Mutating a minibinder against a Mesorhizobium DUF982 protein

The target was a DUF982 domain-containing protein from Mesorhizobium, possibly a single domain of it: MGTFLPLFVKLVDRKSMTVSSICEAEDALQGQWPNKGAAAYRDACRLIAEAKDGSCSPAVAFAAFKAAAIDQHLLQPEPGARHVEQRAINHRDDEPPSPSIK

The starting design was a 93-residue helical minibinder: SIEEEVEEFIKILERLAERGDDKESVLVLIATIVQSLSPEALQYFIKQIIKSRNPKLKRYFREFYEIANGSSESREIFSEAFREAFEKAFRKS

Here is the predicted structure of the unmutated complex.
């Protein structure tokens, strides 16, 4: 699955998760949400499942997950970091890191 | 298809706007979507916003536009194509 900009999600039982992929969003949806009857939550569950099947664009499914988290006020600020671009370009340039798409 | 993807984004935004809980988060989601769309998809997206019967979504999108158009720093987020499409749509066509 693709990787998205990370979301920092705090669930009802105080479990915190970093979500940056469809698989991680699915794991978060299995956790303790305040209202599993909410339309936004149920749509996120459906669209995440459809994205795993290839029936739905992953970008759409991830946006639905983000909207569900917004709807129930679960998103947290990025821990310990500023909002202004966070670039972790920490490669030493000796070996280029191999992209997995060679 | 481009049209199907945009229509799903519109549904997501309409639902979130209808709840009306967090304007800042809605505006951020709009910005994220707008920045990810090709010029063709963006034109279709704006057209769907103009056609929407959701007054809260239309208000949030107008607020997004005013914020992005109101300072020189935020103009870097704006493409010329986006501004032209937006102005054409609001000029009443």
């Amino acid at each position: 699955m693709g990787t998205f900009l990370p979301l920092f999600v705090k669930l009802v039982d105080r479990k915190s998760m970093t979500v940056s992929s469809i698989c991680e969003a699915e794991d978060a949806l299995q956790g303790q949400w305040p209202n599993k009857g909410a339309a936004a939550y149920r749509d996120a569950c459906r669209l995440i499942a459809e994205a795993k099947d290839g029936s739905c664009s992953p970008a759409v499914a991830f946006a639905a997950f983000k909207a569900a988290a917004i709807d129930q006020h679960l998103l947290q600020p990025e821990p310990g970091a500023r909002h202004v671009e966070q670039r972790a370009i920490n490669h030493r340039d000796d070996e280029p890191p191999s992209p997995s798409i060679k | 298809s481009i049209e199907e993807e945009v229509e799903e984004f519109i549904k997501i935004l309409e639902r979130l706007a209808e709840r009306g809980d967090d304007k800042e988060s809605v505006l951020v989601l709009i910005a994220t979507i707008v920045q990810s769309l090709s010029p063709e998809a963006l034109q279709y997206f704006i057209k769907q916003i103009i056609k929407s019967r959701n007054p809260k979504l239309k208000r949030y999108f107008r607020e997004f536009y005013e914020i992005a158009n109101g300072s020189s720093e935020s103009r870097e987020i704006f493409s010329e194509a986006f501004r032209e499409a937006f102005e054409k749509a609001f000029r009443k066509s």

The site centred on a target helix presenting small or hydrophobic residues (Ala59, Val60, Ala63, Ala64, Ile70) alongside charged Lys66 and Asp71. The binder's first two helices lay against it, the first also reaching the target's Ala39, Ala40 and Asp43. All structures and changes in binding came from prediction, not measurement. Each trial mutated the template, meaning the best design so far.

Trial 1. E5R and L16F changed the binder's first helix, where Glu5 had hydrogen-bonded to target Ser57 and touched Val60, and Leu16 had rested on Ile70. The modelled interface deteriorated sharply. The variant could not be placed reliably, so neither the charge reversal nor the added bulk could be singled out.

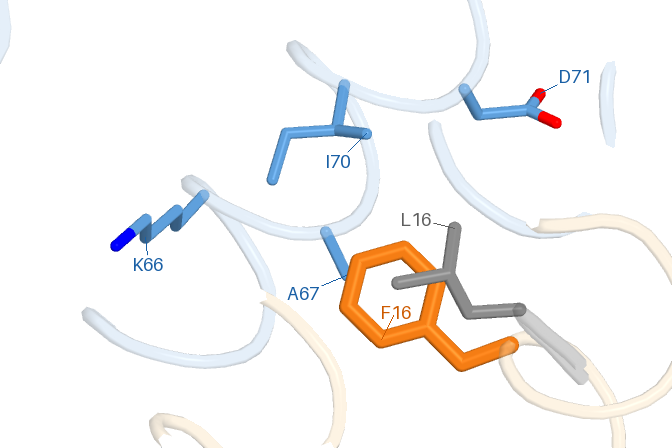
L16F near target Lys66, Ala67, Ile70 and Asp71, with the old side chain gray, the new one orange and target residues blue. These views use one predicted model apiece and draw its polar contacts as dashes; only those that persist from model to model count as bonds in the text.

Trial 2. D21Y replaced a binder loop residue that grazed target His73, and S25V a second-helix serine lying against Ile70. The modelled interface deteriorated, leaving no dependable pose. Both mutations put greasier groups at the edge of the site, which may favor polar ones.

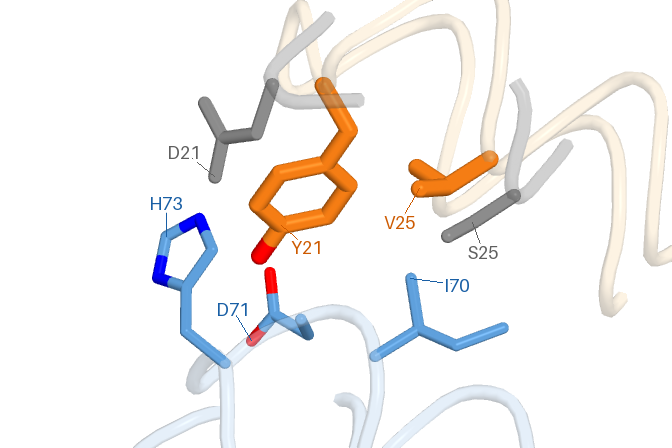
D21Y and S25V overlaid on the earlier pose, with target Ile70, Asp71 and His73.

Trial 3. I12L reshaped the binder side chain covering target Ala63 and Ala64, while G70R changed a fourth-helix glycine with no lasting target contact. The result was a deterioration of the modelled interface, with the binder's placement uncertain. Leucine branches differently from isoleucine and may have fitted the alanines poorly, or arginine may have disturbed the binder's fold.

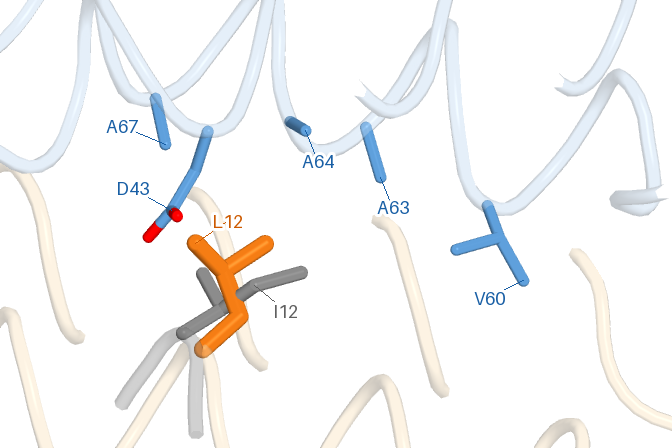
I12L with target Asp43, Val60, Ala63, Ala64 and Ala67.

Trial 4. L16F returned, now with R19K. Binder Leu16 had touched target Ile70, and Arg19 had formed a salt bridge with Asp71. The modelled interface held steady, and the template stayed. In a shifted pose, Phe16 covered Ala67, Ile70 and Asp71 and Lys19 kept the bridge, but binder Ile12 lost Ala63. Since phenylalanine could fit here, E5R became the likelier cause of trial 1's result.

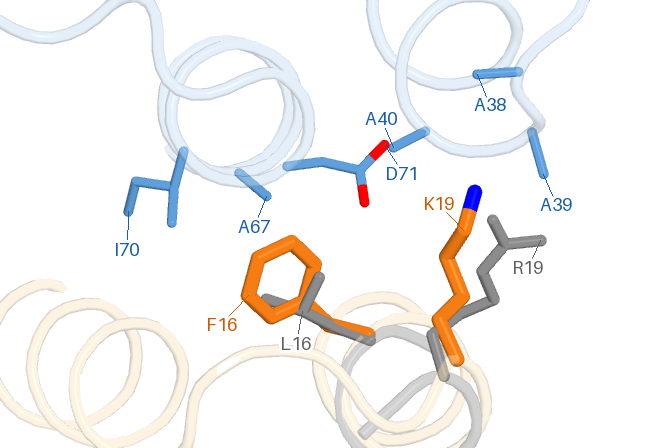
L16F and R19K near target Ala67, Ile70 and Asp71, with the old binder overlaid on the new pose.

Trial 5. F9M removed the binder's ring from target Ala59, Val60 and Ala63, and R19E reversed the charge paired with Asp71. Here the modelled interface deteriorated and no trustworthy pose emerged. Flexible methionine may have covered the patch less well, and glutamate could have repelled the aspartate.

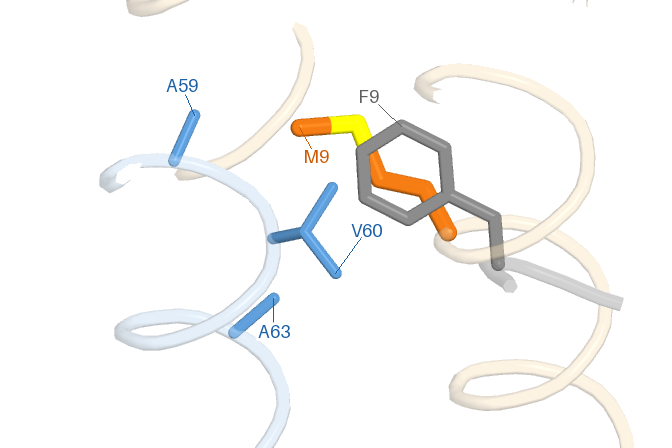
F9M with target Ala59, Val60 and Ala63.

Trial 6. E5N shortened and neutralized the binder residue touching target Ser57 and Val60, and L16I altered the one on Ile70. A large deterioration of the modelled interface followed, with no settled placement. Glu5 had now been replaced in two heavy losses, suggesting that its reach or charge mattered, though position 16 changed both times too.

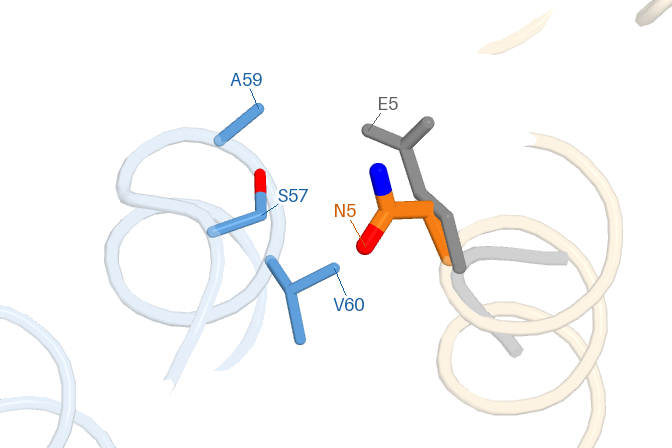
E5N overlaid on the earlier pose, with target Ser57, Ala59 and Val60.

Trial 7. F9N and D21S replaced the binder's ring on target Ala59, Val60 and Ala63 and its aspartate at the fringe of His73. The modelled interface deteriorated severely, and the pose was unresolved. Asparagine was the stronger suspect, since a small polar amide makes a poor cover for a hydrophobic patch.

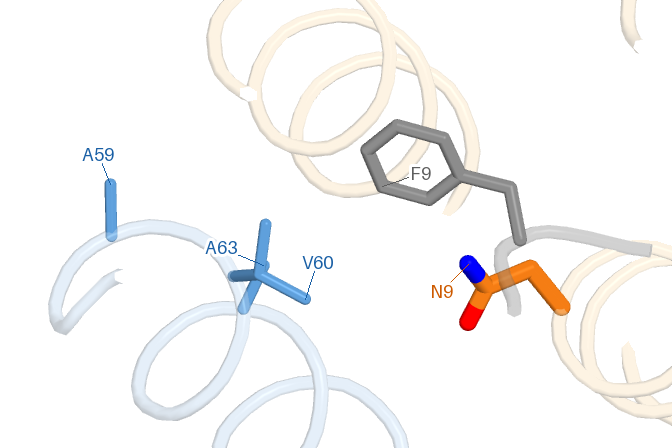
F9N with target Ala59, Val60 and Ala63.

Trial 8. T32D changed a second-helix threonine that only brushed target Lys66, and S74F a fifth-helix serine with no consistent target contact. The modelled interface improved greatly, and this variant became the template. The binder shifted and Asp32 formed a salt bridge with Lys66, while Phe74 made no stable contact. The charge pair offered the readiest explanation, although the mutations were never tested apart.

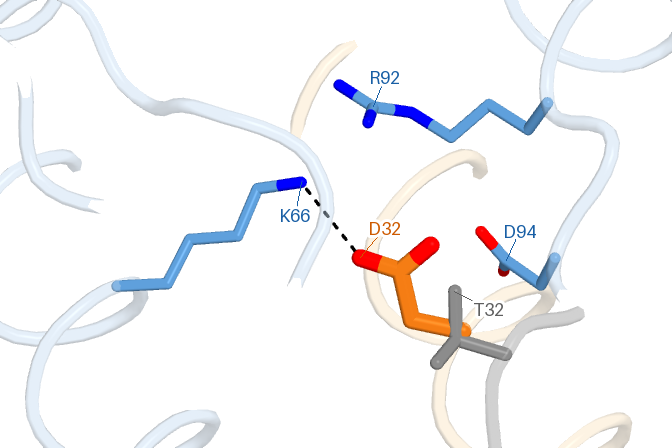
T32D with target Lys66, Arg92 and Asp94, the old binder overlaid on the new pose.

Trial 9. I12K put a charge where the binder met target Ala63 and Ala64, and E73M changed a fifth-helix residue with no regular target contact. The modelled interface deteriorated steeply, and no convincing pose remained. Burying lysine against alanines, which cannot offset its charge, was the probable cost.

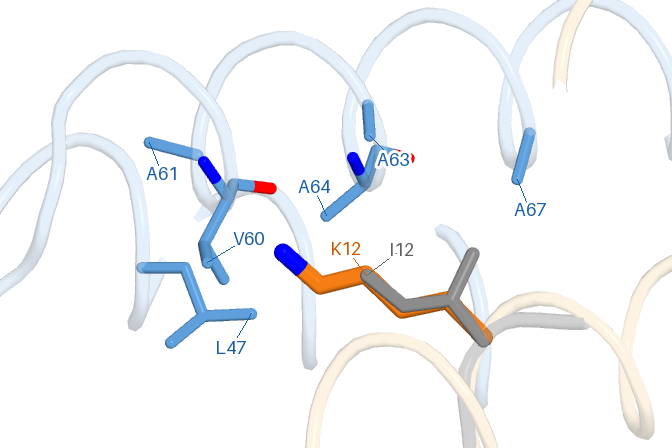
I12K overlaid on the earlier pose, with target Val60, Ala63, Ala64 and Ala67.

Trial 10. S38L, in a binder loop, and E73F replaced two residues that had no persistent hold on the target. The modelled interface was essentially unchanged, so neither was kept. Neither new side chain found a partner, and as the pose moved, binder Arg19 lost hydrogen bonds to target His73 and the Asp71 backbone. Hydrophobic bulk apparently offered little without a surface to cover.

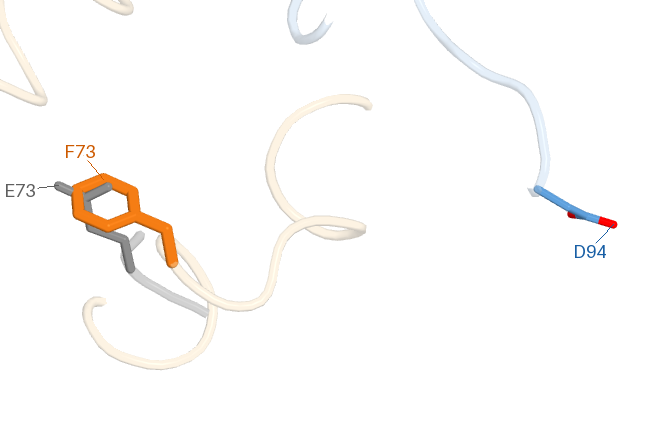
E73F with target Asp94.

Trial 11. R15M replaced a binder arginine that lay on target Ala39 and Ala40 and paired with Asp43. L16Y replaced the leucine now touching Ala67, Ile70 and Asp71. The modelled interface deteriorated markedly, without a credible pose. Methionine could not preserve the salt bridge, and because a ring had been tolerated at 16, tyrosine's hydroxyl was another possible liability.

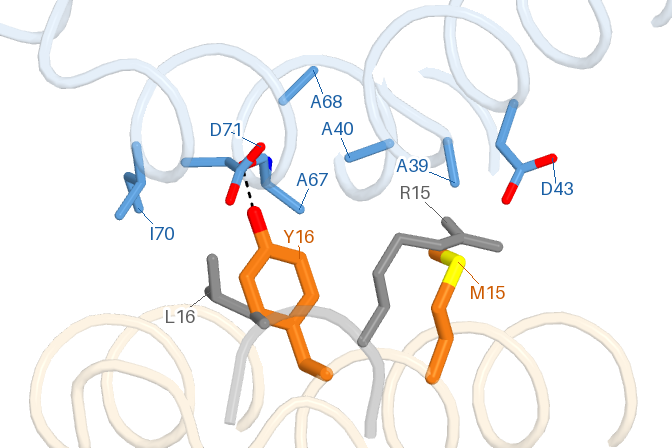
L16Y and R15M with target Ala39, Ala40, Asp43, Ala67, Ile70 and Asp71.

Trial 12. F9L and I12E changed both binder residues covering the target patch of Ala59, Val60, Ala63 and Ala64. Again the modelled interface deteriorated sharply, and the binder's position was undefined. Shrinking one hydrophobic side chain while charging its neighbor probably undermined the central packing.

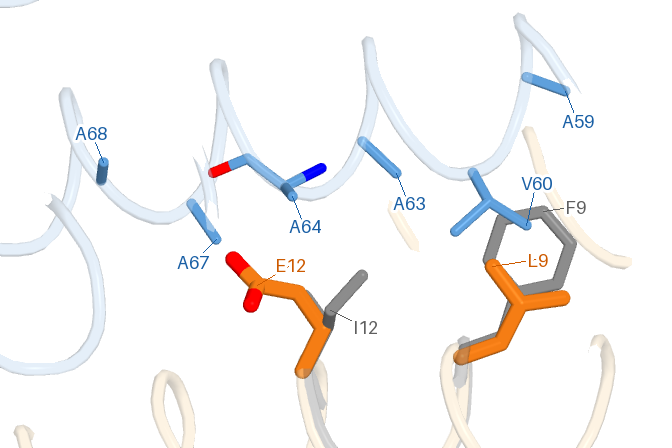
F9L and I12E overlaid on the earlier pose, with target Ala59, Val60, Ala63 and Ala64.

Trial 13. R19Y removed the binder arginine that bridged to target Asp71 and hydrogen-bonded to its backbone and to His73. E73K reversed a charge with no steady partner on the target. Little changed in the modelled interface, and the template stood. In the shifted pose Tyr19 merely skimmed Asp71 and Lys73 stayed unengaged, so Arg19's bonds seemed more dispensable than they looked.

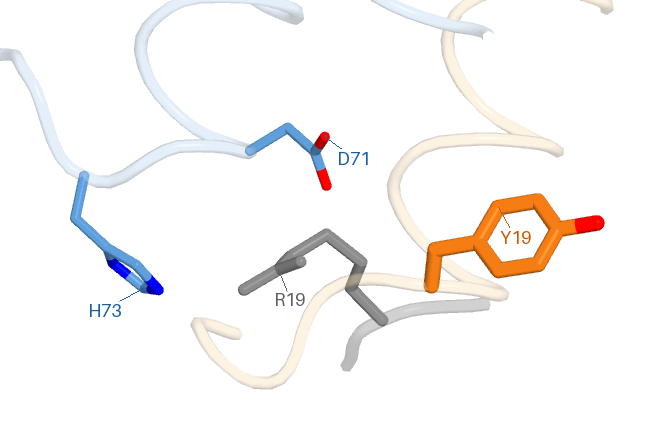
R19Y with target Asp71 and His73.

Trial 14. S25E lengthened the binder residue on target Ile70, and Q35R changed a second-helix glutamine that lacked a stable contact. The modelled interface improved, making this the new template. With the pose adjusted, Glu25 still lay on Ile70, Arg35 hydrogen-bonded to the backbone of target Ala88, and binder Asp22 gained contact with Ile70. Arginine's reach toward the target's C-terminal stretch may have helped, as may glutamate's longer stem.

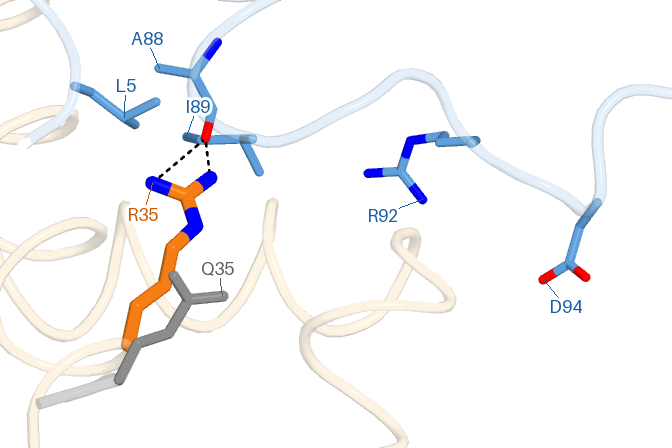
Q35R with target Leu5, Ala88, Ile89, Arg92 and Asp94.

Trial 15. E25Q neutralized the binder glutamate on target Ile70, and E73M again changed the unengaged fifth-helix position. The modelled interface stayed level, and neither was adopted. The binder moved, with Gln25 touching Ile70 and Leu75 and Met73 just reaching Ala88. Position 25 apparently needed no charge, and the tolerance of methionine pointed further toward I12K in trial 9.

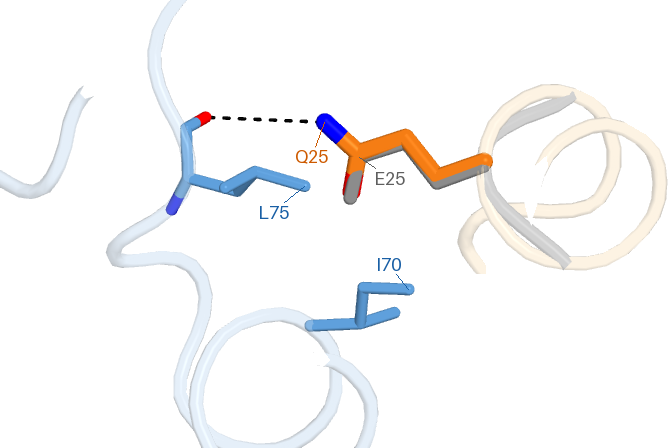
E25Q with target Ile70 and Leu75.

Trial 16. D22E extended a binder loop residue that touched target Ile70 and hydrogen-bonded to His73, while R75M removed a fifth-helix salt bridge to Asp93. No real change in the modelled interface resulted, and the template remained. Glu22 kept its contacts and added packing against His73, Met75 found no partner, and binder Leu29 lost Ala67. Small gains and losses may have cancelled.

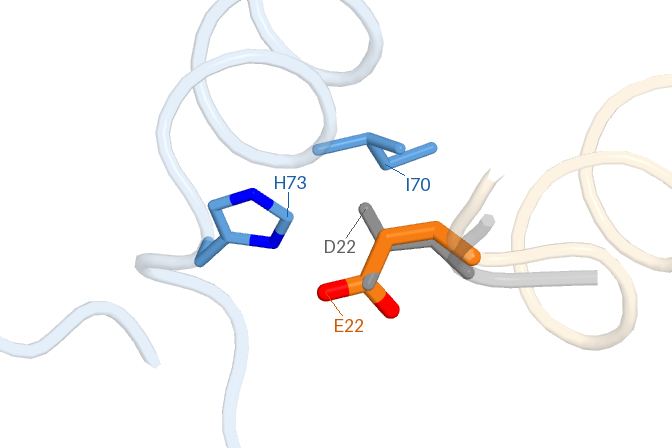
D22E with target Ile70 and His73.

Trial 17. E8I replaced a binder glutamate resting on target Val60, and V28S a valine resting on Ala88. The modelled interface improved, and both were carried forward. Ile8 lay against Asp43, while Ser28 kept Ala88 and hydrogen-bonded to Lys66. The first helix resettled: Phe9 traded Ala59 for Ala64, Ile12 traded Ala63 for Ala40 and Ala67, and Glu5 lost its packing on Ser57. A second partner for Lys66, or one less acid near Asp43, could explain the gain.

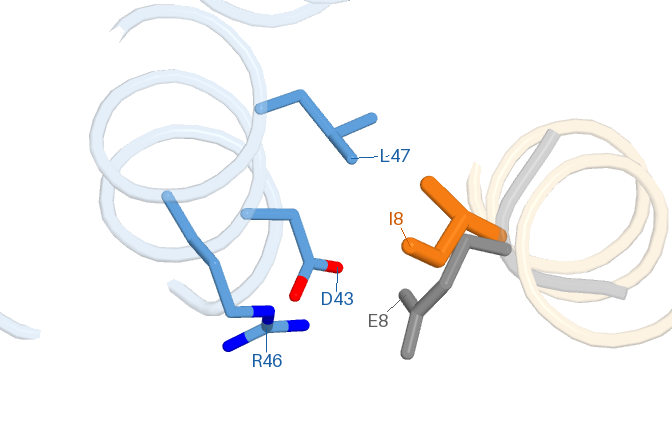
E8I with target Asp43, Arg46 and Leu47, the old binder overlaid on the new pose.

Trial 18. F9L shrank the binder's ring on target Val60, Ala63 and Ala64, and S36D charged a second-helix serine touching Ala59 and Val60. The modelled interface deteriorated, so the template was retained. Leu9 reached only Val60, and Asp36 lay against target Phe4. The shifted binder gained contacts from Glu5 to Cys56 and Ser57 and from Ile12 to Ala64, but lost those Ile8 and Ile12 had acquired in trial 17. Leucine probably covered too little, and aspartate may have been unwelcome beside the hydrophobic patch.

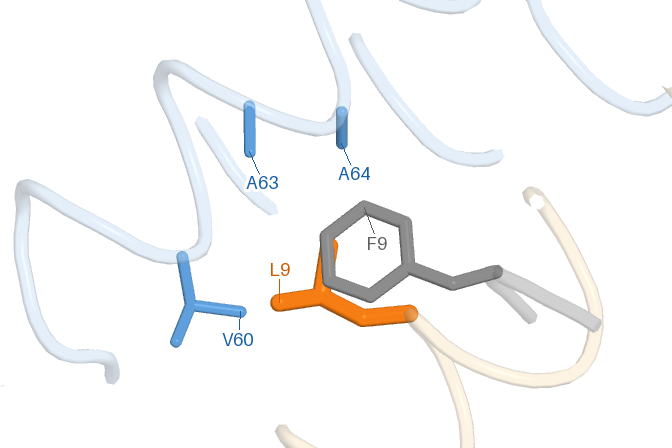
F9L with target Val60, Ala63 and Ala64.

The best design came from trial 17 and carried E8I, S25E, V28S, T32D, Q35R and S74F. Its modelled interface was confidently placed and greatly improved over the start: SIEEEVEIFIKILERLAERGDDKEEVLSLIADIVRSLSPEALQYFIKQIIKSRNPKLKRYFREFYEIANGSSEFREIFSEAFREAFEKAFRKS

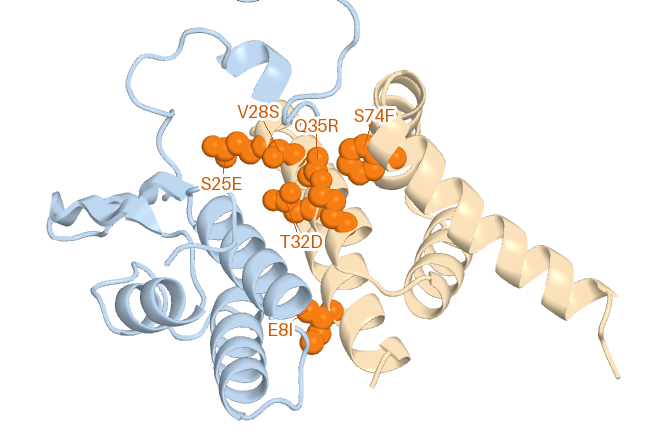
The final complex, with the target pale blue, the binder pale orange and side chains differing from the start as orange spheres.

The predictions favored a hydrophobic center on the binder's first helix: an aromatic Phe9 over target Val60, Ala63 and Ala64, Ile12 against Ala40 and Ala67, and leucine or phenylalanine at 16 on Ile70. Binder Leu29 added packing on Lys66, Ala67 and Ile70, and Ile8 on Asp43. Around this they favored complementary polar groups: Asp32 and Ser28 for target Lys66, Arg15 and the more replaceable Arg19 for Asp71, and glutamate or glutamine at 25. In the final model, binder Arg35 hydrogen-bonded to target His91, while Phe64, Ile67 and Phe74 gathered on Ile89.

Because mutations came in pairs, the cautions are inferences. The predictions disfavored smaller side chains at binder position 9, charge at 12, acid at 19 or 36, and replacing Glu5 or Arg15. Changing position 73 brought no predicted benefit.